A nanobody against a RelA/SpoT domain protein from Lachnospiraceae

This site on a Lachnospiraceae RelA/SpoT domain protein asks a binder to cover hydrophobic side chains without stranding the polar groups among them. A helix mixes leucine and isoleucine with serine, threonine and glutamate, and the tail beyond it alternates aromatic and acidic residues. Every structure and outcome here was computed, and none was measured.

Target sequence: MMEKLRKRGLREDVHTALQNTHDAIGIRIICSFVEEVYRIADWLEKRENIRMIEKKDYISYPKSNGYRSLHLIIRFAEKDLKNIAAEIQLRTIAIDFWAALEHQMKYKRNVQHEETIRNELKRCADEIASVDLSMQTIRELLQSEIWEYE

Starting nanobody: QVQLVESGGGVVQTGDSLMLSCTVSGHTFLLQLLGWFRQTPRKQREFVAAILRHFPYTIYGNSVKGRFTVSRDNAKNMVYLRMNSLKPEDTAVYFCAVGRSVAKNGRRLESYDYWGQGTQVTVSS

Here is the predicted structure of the unmutated complex.
């Protein structure tokens, strides 16, 4: 009895959170730099009209194939929107470049050397992520007067 | 959450060389500033060296310039301090530290967000 009631309560919370799989709004935000991705995510989390349901940081912890993105699942406080959730994907230009091309190539099936290709795509993703941070560092150095060069 | 573990400390003699290592684990992607500090019991933490994670800049404290080399291996999330021509005054607990912003002065303690527990280096006469 008590186990069924606890499971029902958990299922209702999951059902409410999963309502967005059928009535969800999908939003992709493309930033120039990684710092901006996290700044926008922080700003969204602090909005009074937004409830953060889930935050998956695939930028810091990429998927095994090298996929990076910051995924947010949010709800709106307004009663007209309470059954609607949004999935927000935050990316940099470079992250989106890799993700879009990988998706486009992934529709090809039964390709030879699939494991090698998969490994090379991951290597490219990791290199792109490194370039992303190098470009951010360059921008910060150019905008900063704090670093004293010797 | 970021964790830092220093290793490679020990007892050596004046003139010897020693290499310290720092393993950085956890949420490391956003780290940009990698540094080494040292402390003796009666003094403040002294800046030793720093390196940017994603740019080829290094900074050294005046007392170690020319003798110490800071380096990194980003693939392994490792930071190194090669210490040559060691002197008794280099005796200290050496700390690894990391920070998320290059807009801050790498010589200052407040520029670093996470710290290791330190490793003892003792240089005998």
């Amino acid at each position: 009895m008590m186990e069924k009631l606890r499971k029902r309560g958990l299922r209702e919370d999951v059902h409410t959170a999963l309502q967005n799989t059928h009535d969800a709004i999908g939003i992709r935000i493309i930033c120039s730099f990684v710092e901006e991705v996290y700044r926008i995510a922080d700003w969204l989390e602090k909005r009074e009209n937004i409830r953060m349901i889930e935050k998956k940081d695939y930028i810091s912890y990429p998927k095994s194939n090298g996929y990076r993105s910051l995924h947010l699942i949010i709800r709106f406080a307004e009663k007209d929107l309470k059954n609607i959730a949004a999935e927000i994907q935050l990316r940099t230009i470079a992250i989106d470049f890799w993700a879009a091309l990988e998706h486009q190539m992934k529709y090809k099936r039964n390709v030879q050397h699939e494991e090698t290709i998969r490994n090379e795509l991951k290597r490219c993703a990791d290199e792109i992520a490194s370039v992303d941070l190098s470009m951010q560092t360059i921008r910060e150095l150019l905008q900063s007067e704090i670093w004293e060069y010797e | 959450q970021v964790q830092l573990v220093e290793s490679g400390g020990g007892v050596v003699q004046t003139g010897d060389s020693l290499m310290l290592s720092c393993t950085v684990s956890g949420h490391t992607f956003l780290l940009q500033l990698l540094g080494w500090f040292r402390q003796t019991p009666r003094k403040q933490r002294e800046f030793v060296a720093a390196i940017l994670r994603h740019f080829p800049y290094t900074i050294y404290g005046n007392s170690v310039k020319g003798r110490f080399t800071v380096s990194r291996d980003n693939a392994k999330n490792m930071v190194y301090l090669r210490m040559n021509s060691l002197k008794p005054e280099d005796t200290a607990v050496y700390f690894c530290a990391v920070g998320r912003s290059v807009a801050k002065n790498g010589r200052r303690l407040e520029s670093y967000d996470y710290w290791g527990q330190g490793t003892q280096v003792t240089v005998s006469s």

Numbering is sequential along each chain and follows no antibody scheme. Initially, the nanobody's CDR1 reached target Y38, Y61 and the helix around L133, CDR2 followed that helix to the tail, and CDR3 met both helix and tail. Each step made one replacement in the best design so far.

The first step was R107→Y in CDR3, where arginine formed a salt bridge with target E150. Predicted affinity was essentially unchanged, and arginine stayed. The tyrosine lay against target E148 and Y149, so the new packing may have offset the lost charge pair.

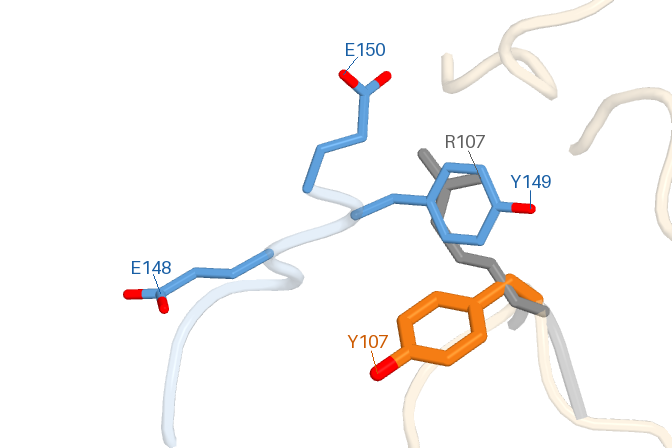
R107→Y, with the old side chain gray, the new one orange, and target E148, Y149 and E150 blue. Each close-up shows one of several predicted models, with close polar atoms joined by dashes; the text counts only contacts that most of the models share.

L52→S changed a CDR2 leucine that rested against target L141 and W147. The replacement was predicted to impair binding and was dropped. No reliable placement of the nanobody emerged, but a small hydroxyl side chain would presumably leave those hydrophobic residues poorly covered.

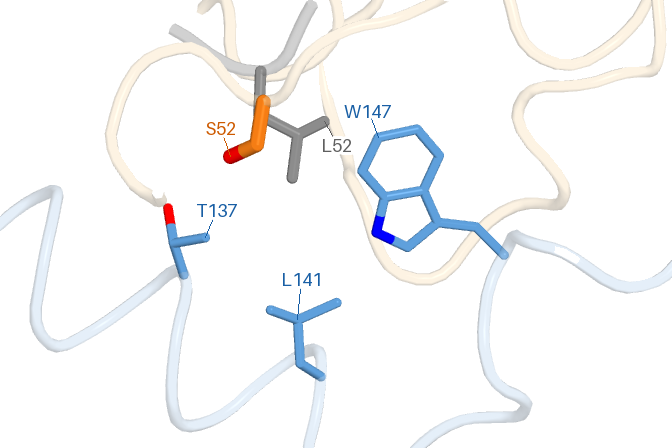
L52→S beside target T137, L141 and W147.

L52→E put a carboxylate in place of the same leucine, next to target L141 and W147. Predicted affinity fell sharply, and leucine remained. The complex was again uncertain. Stripping water from a charge against a nonpolar surface is costly, and the target's nearby acidic residues may have added repulsion.

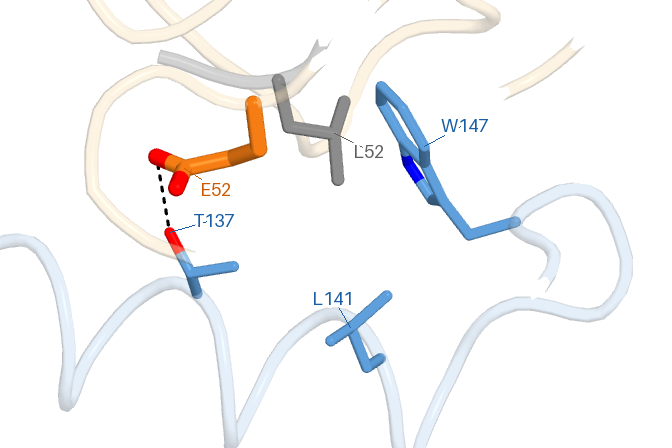
L52→E beside target T137, L141 and W147.

With L52→F, the leucine touching target L141 and W147 became aromatic. The calculation showed no clear preference, so leucine was retained. The ring kept target L141 and reached Y149, while binder L33 and I59 lost touch with target W147. A somewhat larger hydrophobic group apparently fitted, with some rearrangement and no net benefit.

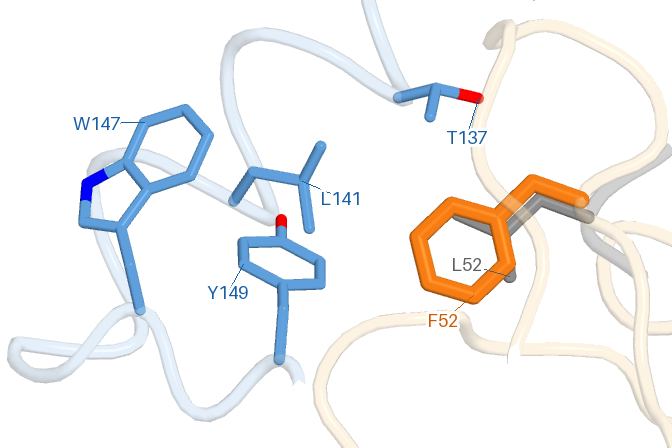
L52→F with target T137, L141, W147 and Y149.

L52→K brought a positive charge to the leucine's contact with target L141 and W147. It was strongly disfavored by the calculation and discarded, and it gave no trustworthy binding geometry. Since both charges fared worse than serine, the likely problem was burying a charge of either sign.

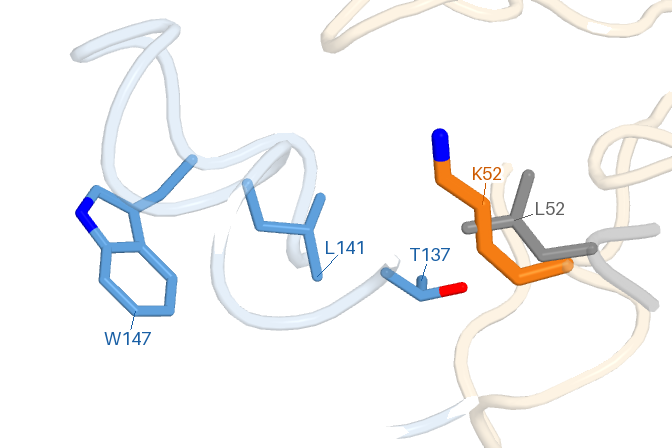
L52→K beside target T137, L141 and W147.

In CDR1, G26→N added a side chain where glycine had no consistent contact with the target. Predicted affinity fell, and glycine stayed. The modelled complex was too uncertain for contacts to explain this, although glycine may permit a loop shape that asparagine disturbs.

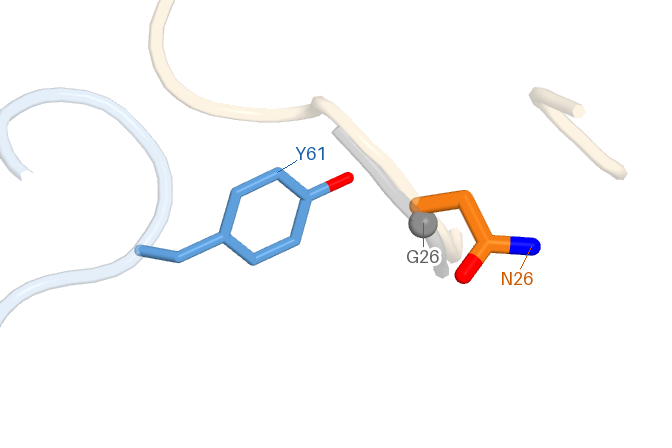
G26→N near target Y61.

N105→S shortened a CDR3 residue that only grazed target I146. This was predicted to improve binding and was carried forward. Serine itself merely brushed target I146 and W147, but binder Q32 and S101 gained hydrogen bonds to target E140, while binder Y57 and V102 left target Y149 and T137, respectively. The benefit was probably indirect, with the smaller residue letting the loop settle differently.

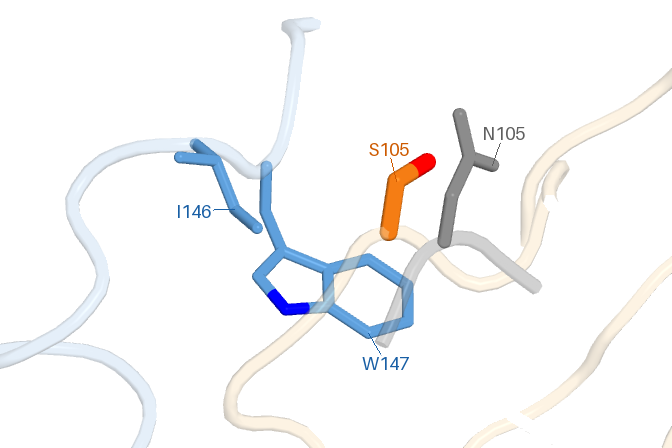
N105→S with target I146 and W147.

V102→I enlarged a CDR3 valine that touched target E140, L141 and W147 and made backbone hydrogen bonds with E140 and W147. Predicted affinity held about level, and valine was kept. Isoleucine preserved the packing, but the bonds from binder positions 101 and 102 to target E140 disappeared. The extra carbon seemed tolerated without being useful.

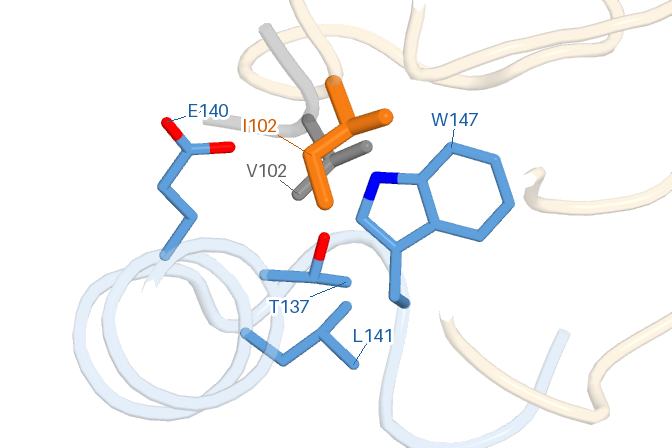
V102→I among target T137, E140, L141 and W147.

S105→V made the serine skimming target I146 and W147 branched and nonpolar. The change was computed to be unfavorable and was set aside. Valine sat more firmly on target I146, yet binder L33, L52 and I59 all lost target W147. One local contact may have come at the expense of the tail's wider fit.

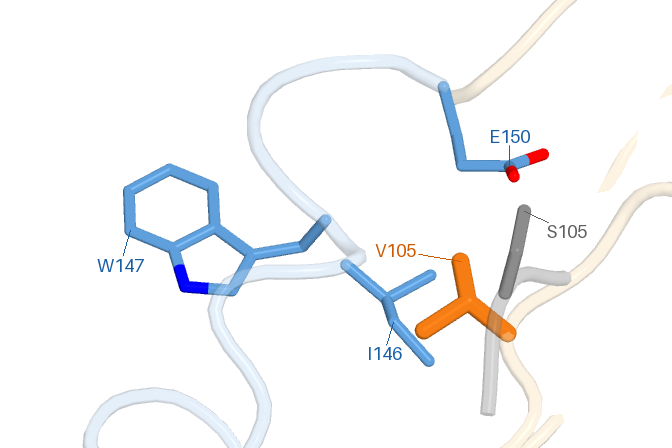
S105→V with target I146, W147 and E150.

S105→Y placed a large ring at the same light contact with target I146 and W147. Predicted affinity fell, so serine remained. Tyrosine found no lasting partner, and target W147 lost its packing with binder L33 and its backbone hydrogen bond with binder V102. Taken with asparagine and valine, this suggested that the position suited a small polar residue.

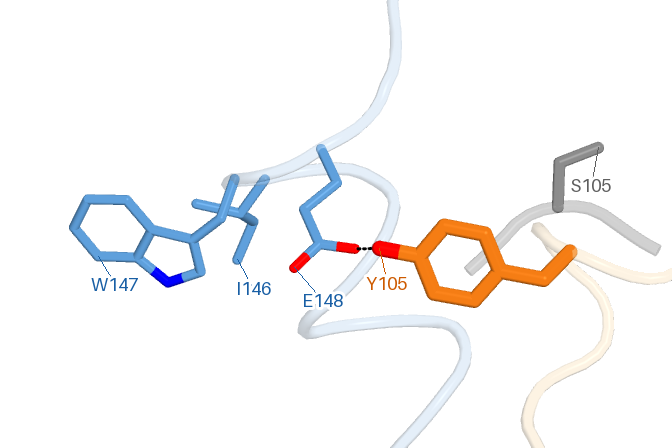
S105→Y with target I146, W147 and E148.

F55→S removed a CDR2 ring that lay across target T137, I138 and L141. It was predicted to impair binding severely and was rejected. The nanobody could no longer be placed with confidence. Phenylalanine probably served as a hydrophobic anchor on the helix, covering a surface that serine could not.

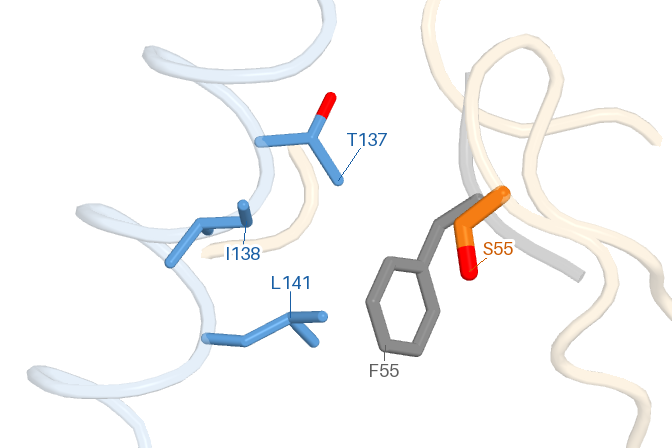
F55→S against target T137, I138 and L141.

Y57→G removed another CDR2 ring, which at this stage leaned on target W147. Predicted affinity rose, and glycine joined S105 in the best design so far. Glycine made only glancing contact with target Y149 and E150. However, binder L33 and L52 switched from target W147 to Y149, binder I59 also left W147, and binder H54 gained a backbone hydrogen bond with target S134. Losing the ring plausibly gave the tail room to repack.

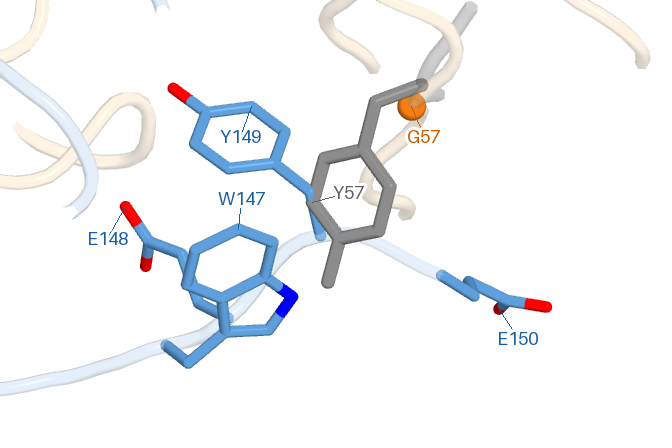
Y57→G alongside target W147, E148, Y149 and E150.

H54→Y changed the CDR2 histidine that touched target L133 and made that backbone bond with S134. The replacement was favored by the calculation and adopted. Tyrosine kept both interactions and also lay against target S134. Binder Q32 gained contact with target L133, while binder F29 lost target S60. The larger ring likely covered the helix more fully.

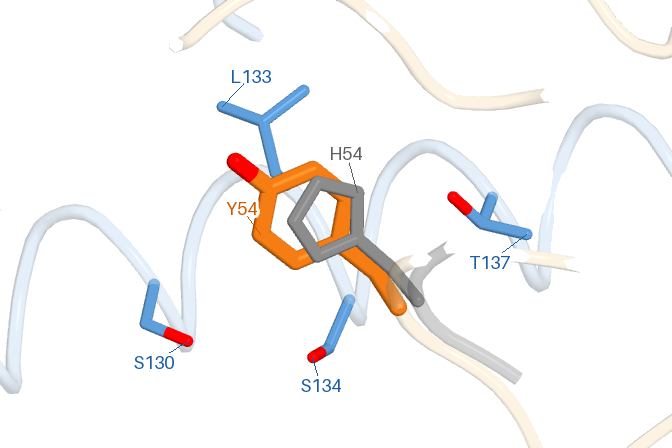
H54→Y with target S130, L133, S134 and T137.

L52→W enlarged the leucine that now contacted target L141 and Y149. It was computed to be unfavorable, and leucine stayed. Tryptophan held only L141, binder L33 and I59 lost target Y149, and binder G106 lost its backbone hydrogen bond with target E148. Although phenylalanine had been tolerated in the starting design, the bulkier indole appeared to crowd the tail away.

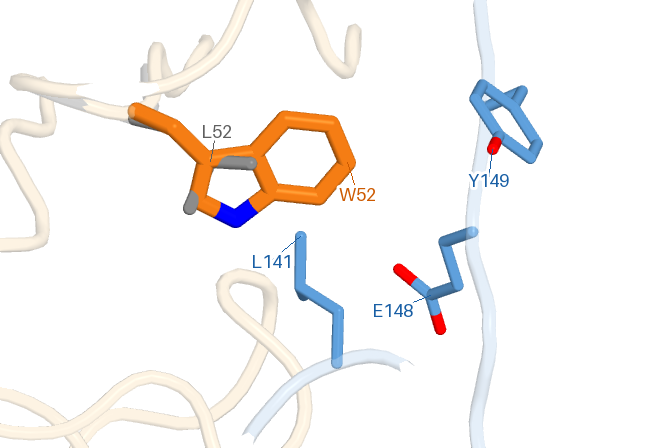
L52→W beside target L141, E148 and Y149.

I59→V trimmed a CDR2 residue lying against target E148 and Y149. Predicted affinity scarcely moved, and isoleucine was retained. Valine kept only Y149, to which binder G106 gained a backbone hydrogen bond, perhaps compensating for the reduced packing.

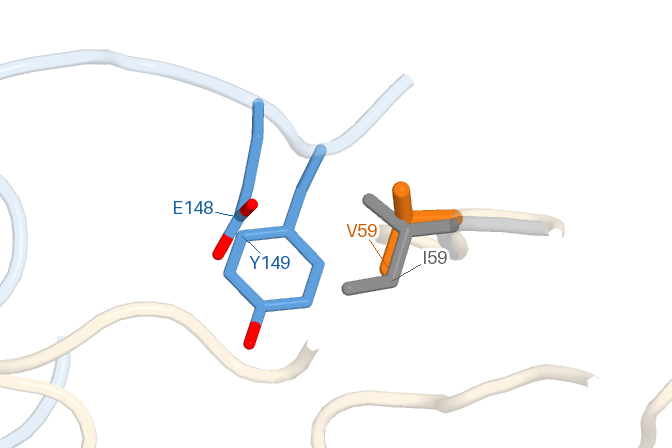
I59→V with target E148 and Y149.

Q32→R changed a CDR1 glutamine that touched target L133 and hydrogen-bonded to E140 and to both the side chain and backbone of T137. It was disfavored by the calculation and not kept. Arginine formed a salt bridge with target E140, met Q136 and still bonded to T137, but gave up L133 and the T137 backbone. Binder S101 also lost its bond to target E140. The charge pair seemingly could not repay the disruption of a well-fitted polar network.

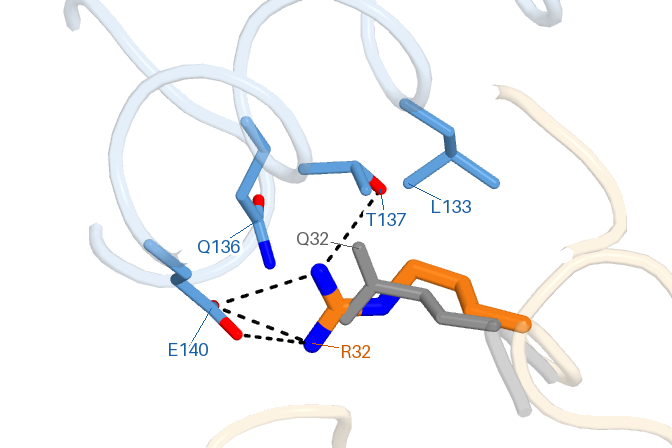
Q32→R among target L133, Q136, T137 and E140.

The best design overall was H54→Y + Y57→G + N105→S, with a confidently modelled interface and a predicted affinity far above that of the start.

Final nanobody: QVQLVESGGGVVQTGDSLMLSCTVSGHTFLLQLLGWFRQTPRKQREFVAAILRYFPGTIYGNSVKGRFTVSRDNAKNMVYLRMNSLKPEDTAVYFCAVGRSVAKSGRRLESYDYWGQGTQVTVSS

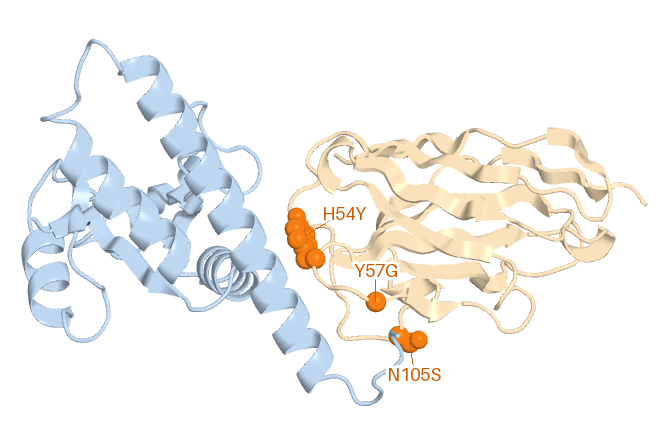
The final complex, with the target pale blue, the binder pale orange, and the side chains changed from the start as orange spheres.

The predictions favor a binder that covers the target helix from L133 to L141 with hydrophobic CDR2 side chains: phenylalanine at 55, tyrosine at 54, and leucine at 52, where phenylalanine was also tolerated. Alongside these, they favor hydrogen bonding to target T137 and E140 through binder Q32, supported by S101. Binder positions 59 and 102 accept valine or isoleucine, and 107 accepted arginine or tyrosine. Binder H27, F29, L30, L33 and K65 also contact the target in the model, but were never varied.

Near the target's tail, the calculations prefer small binder residues, glycine at 57 and serine at 105, probably because these leave the tail room to settle. They disfavor charge, serine or tryptophan at 52, serine at 55, larger side chains at 105, asparagine in place of G26, and arginine at 32, even though it offers a salt bridge.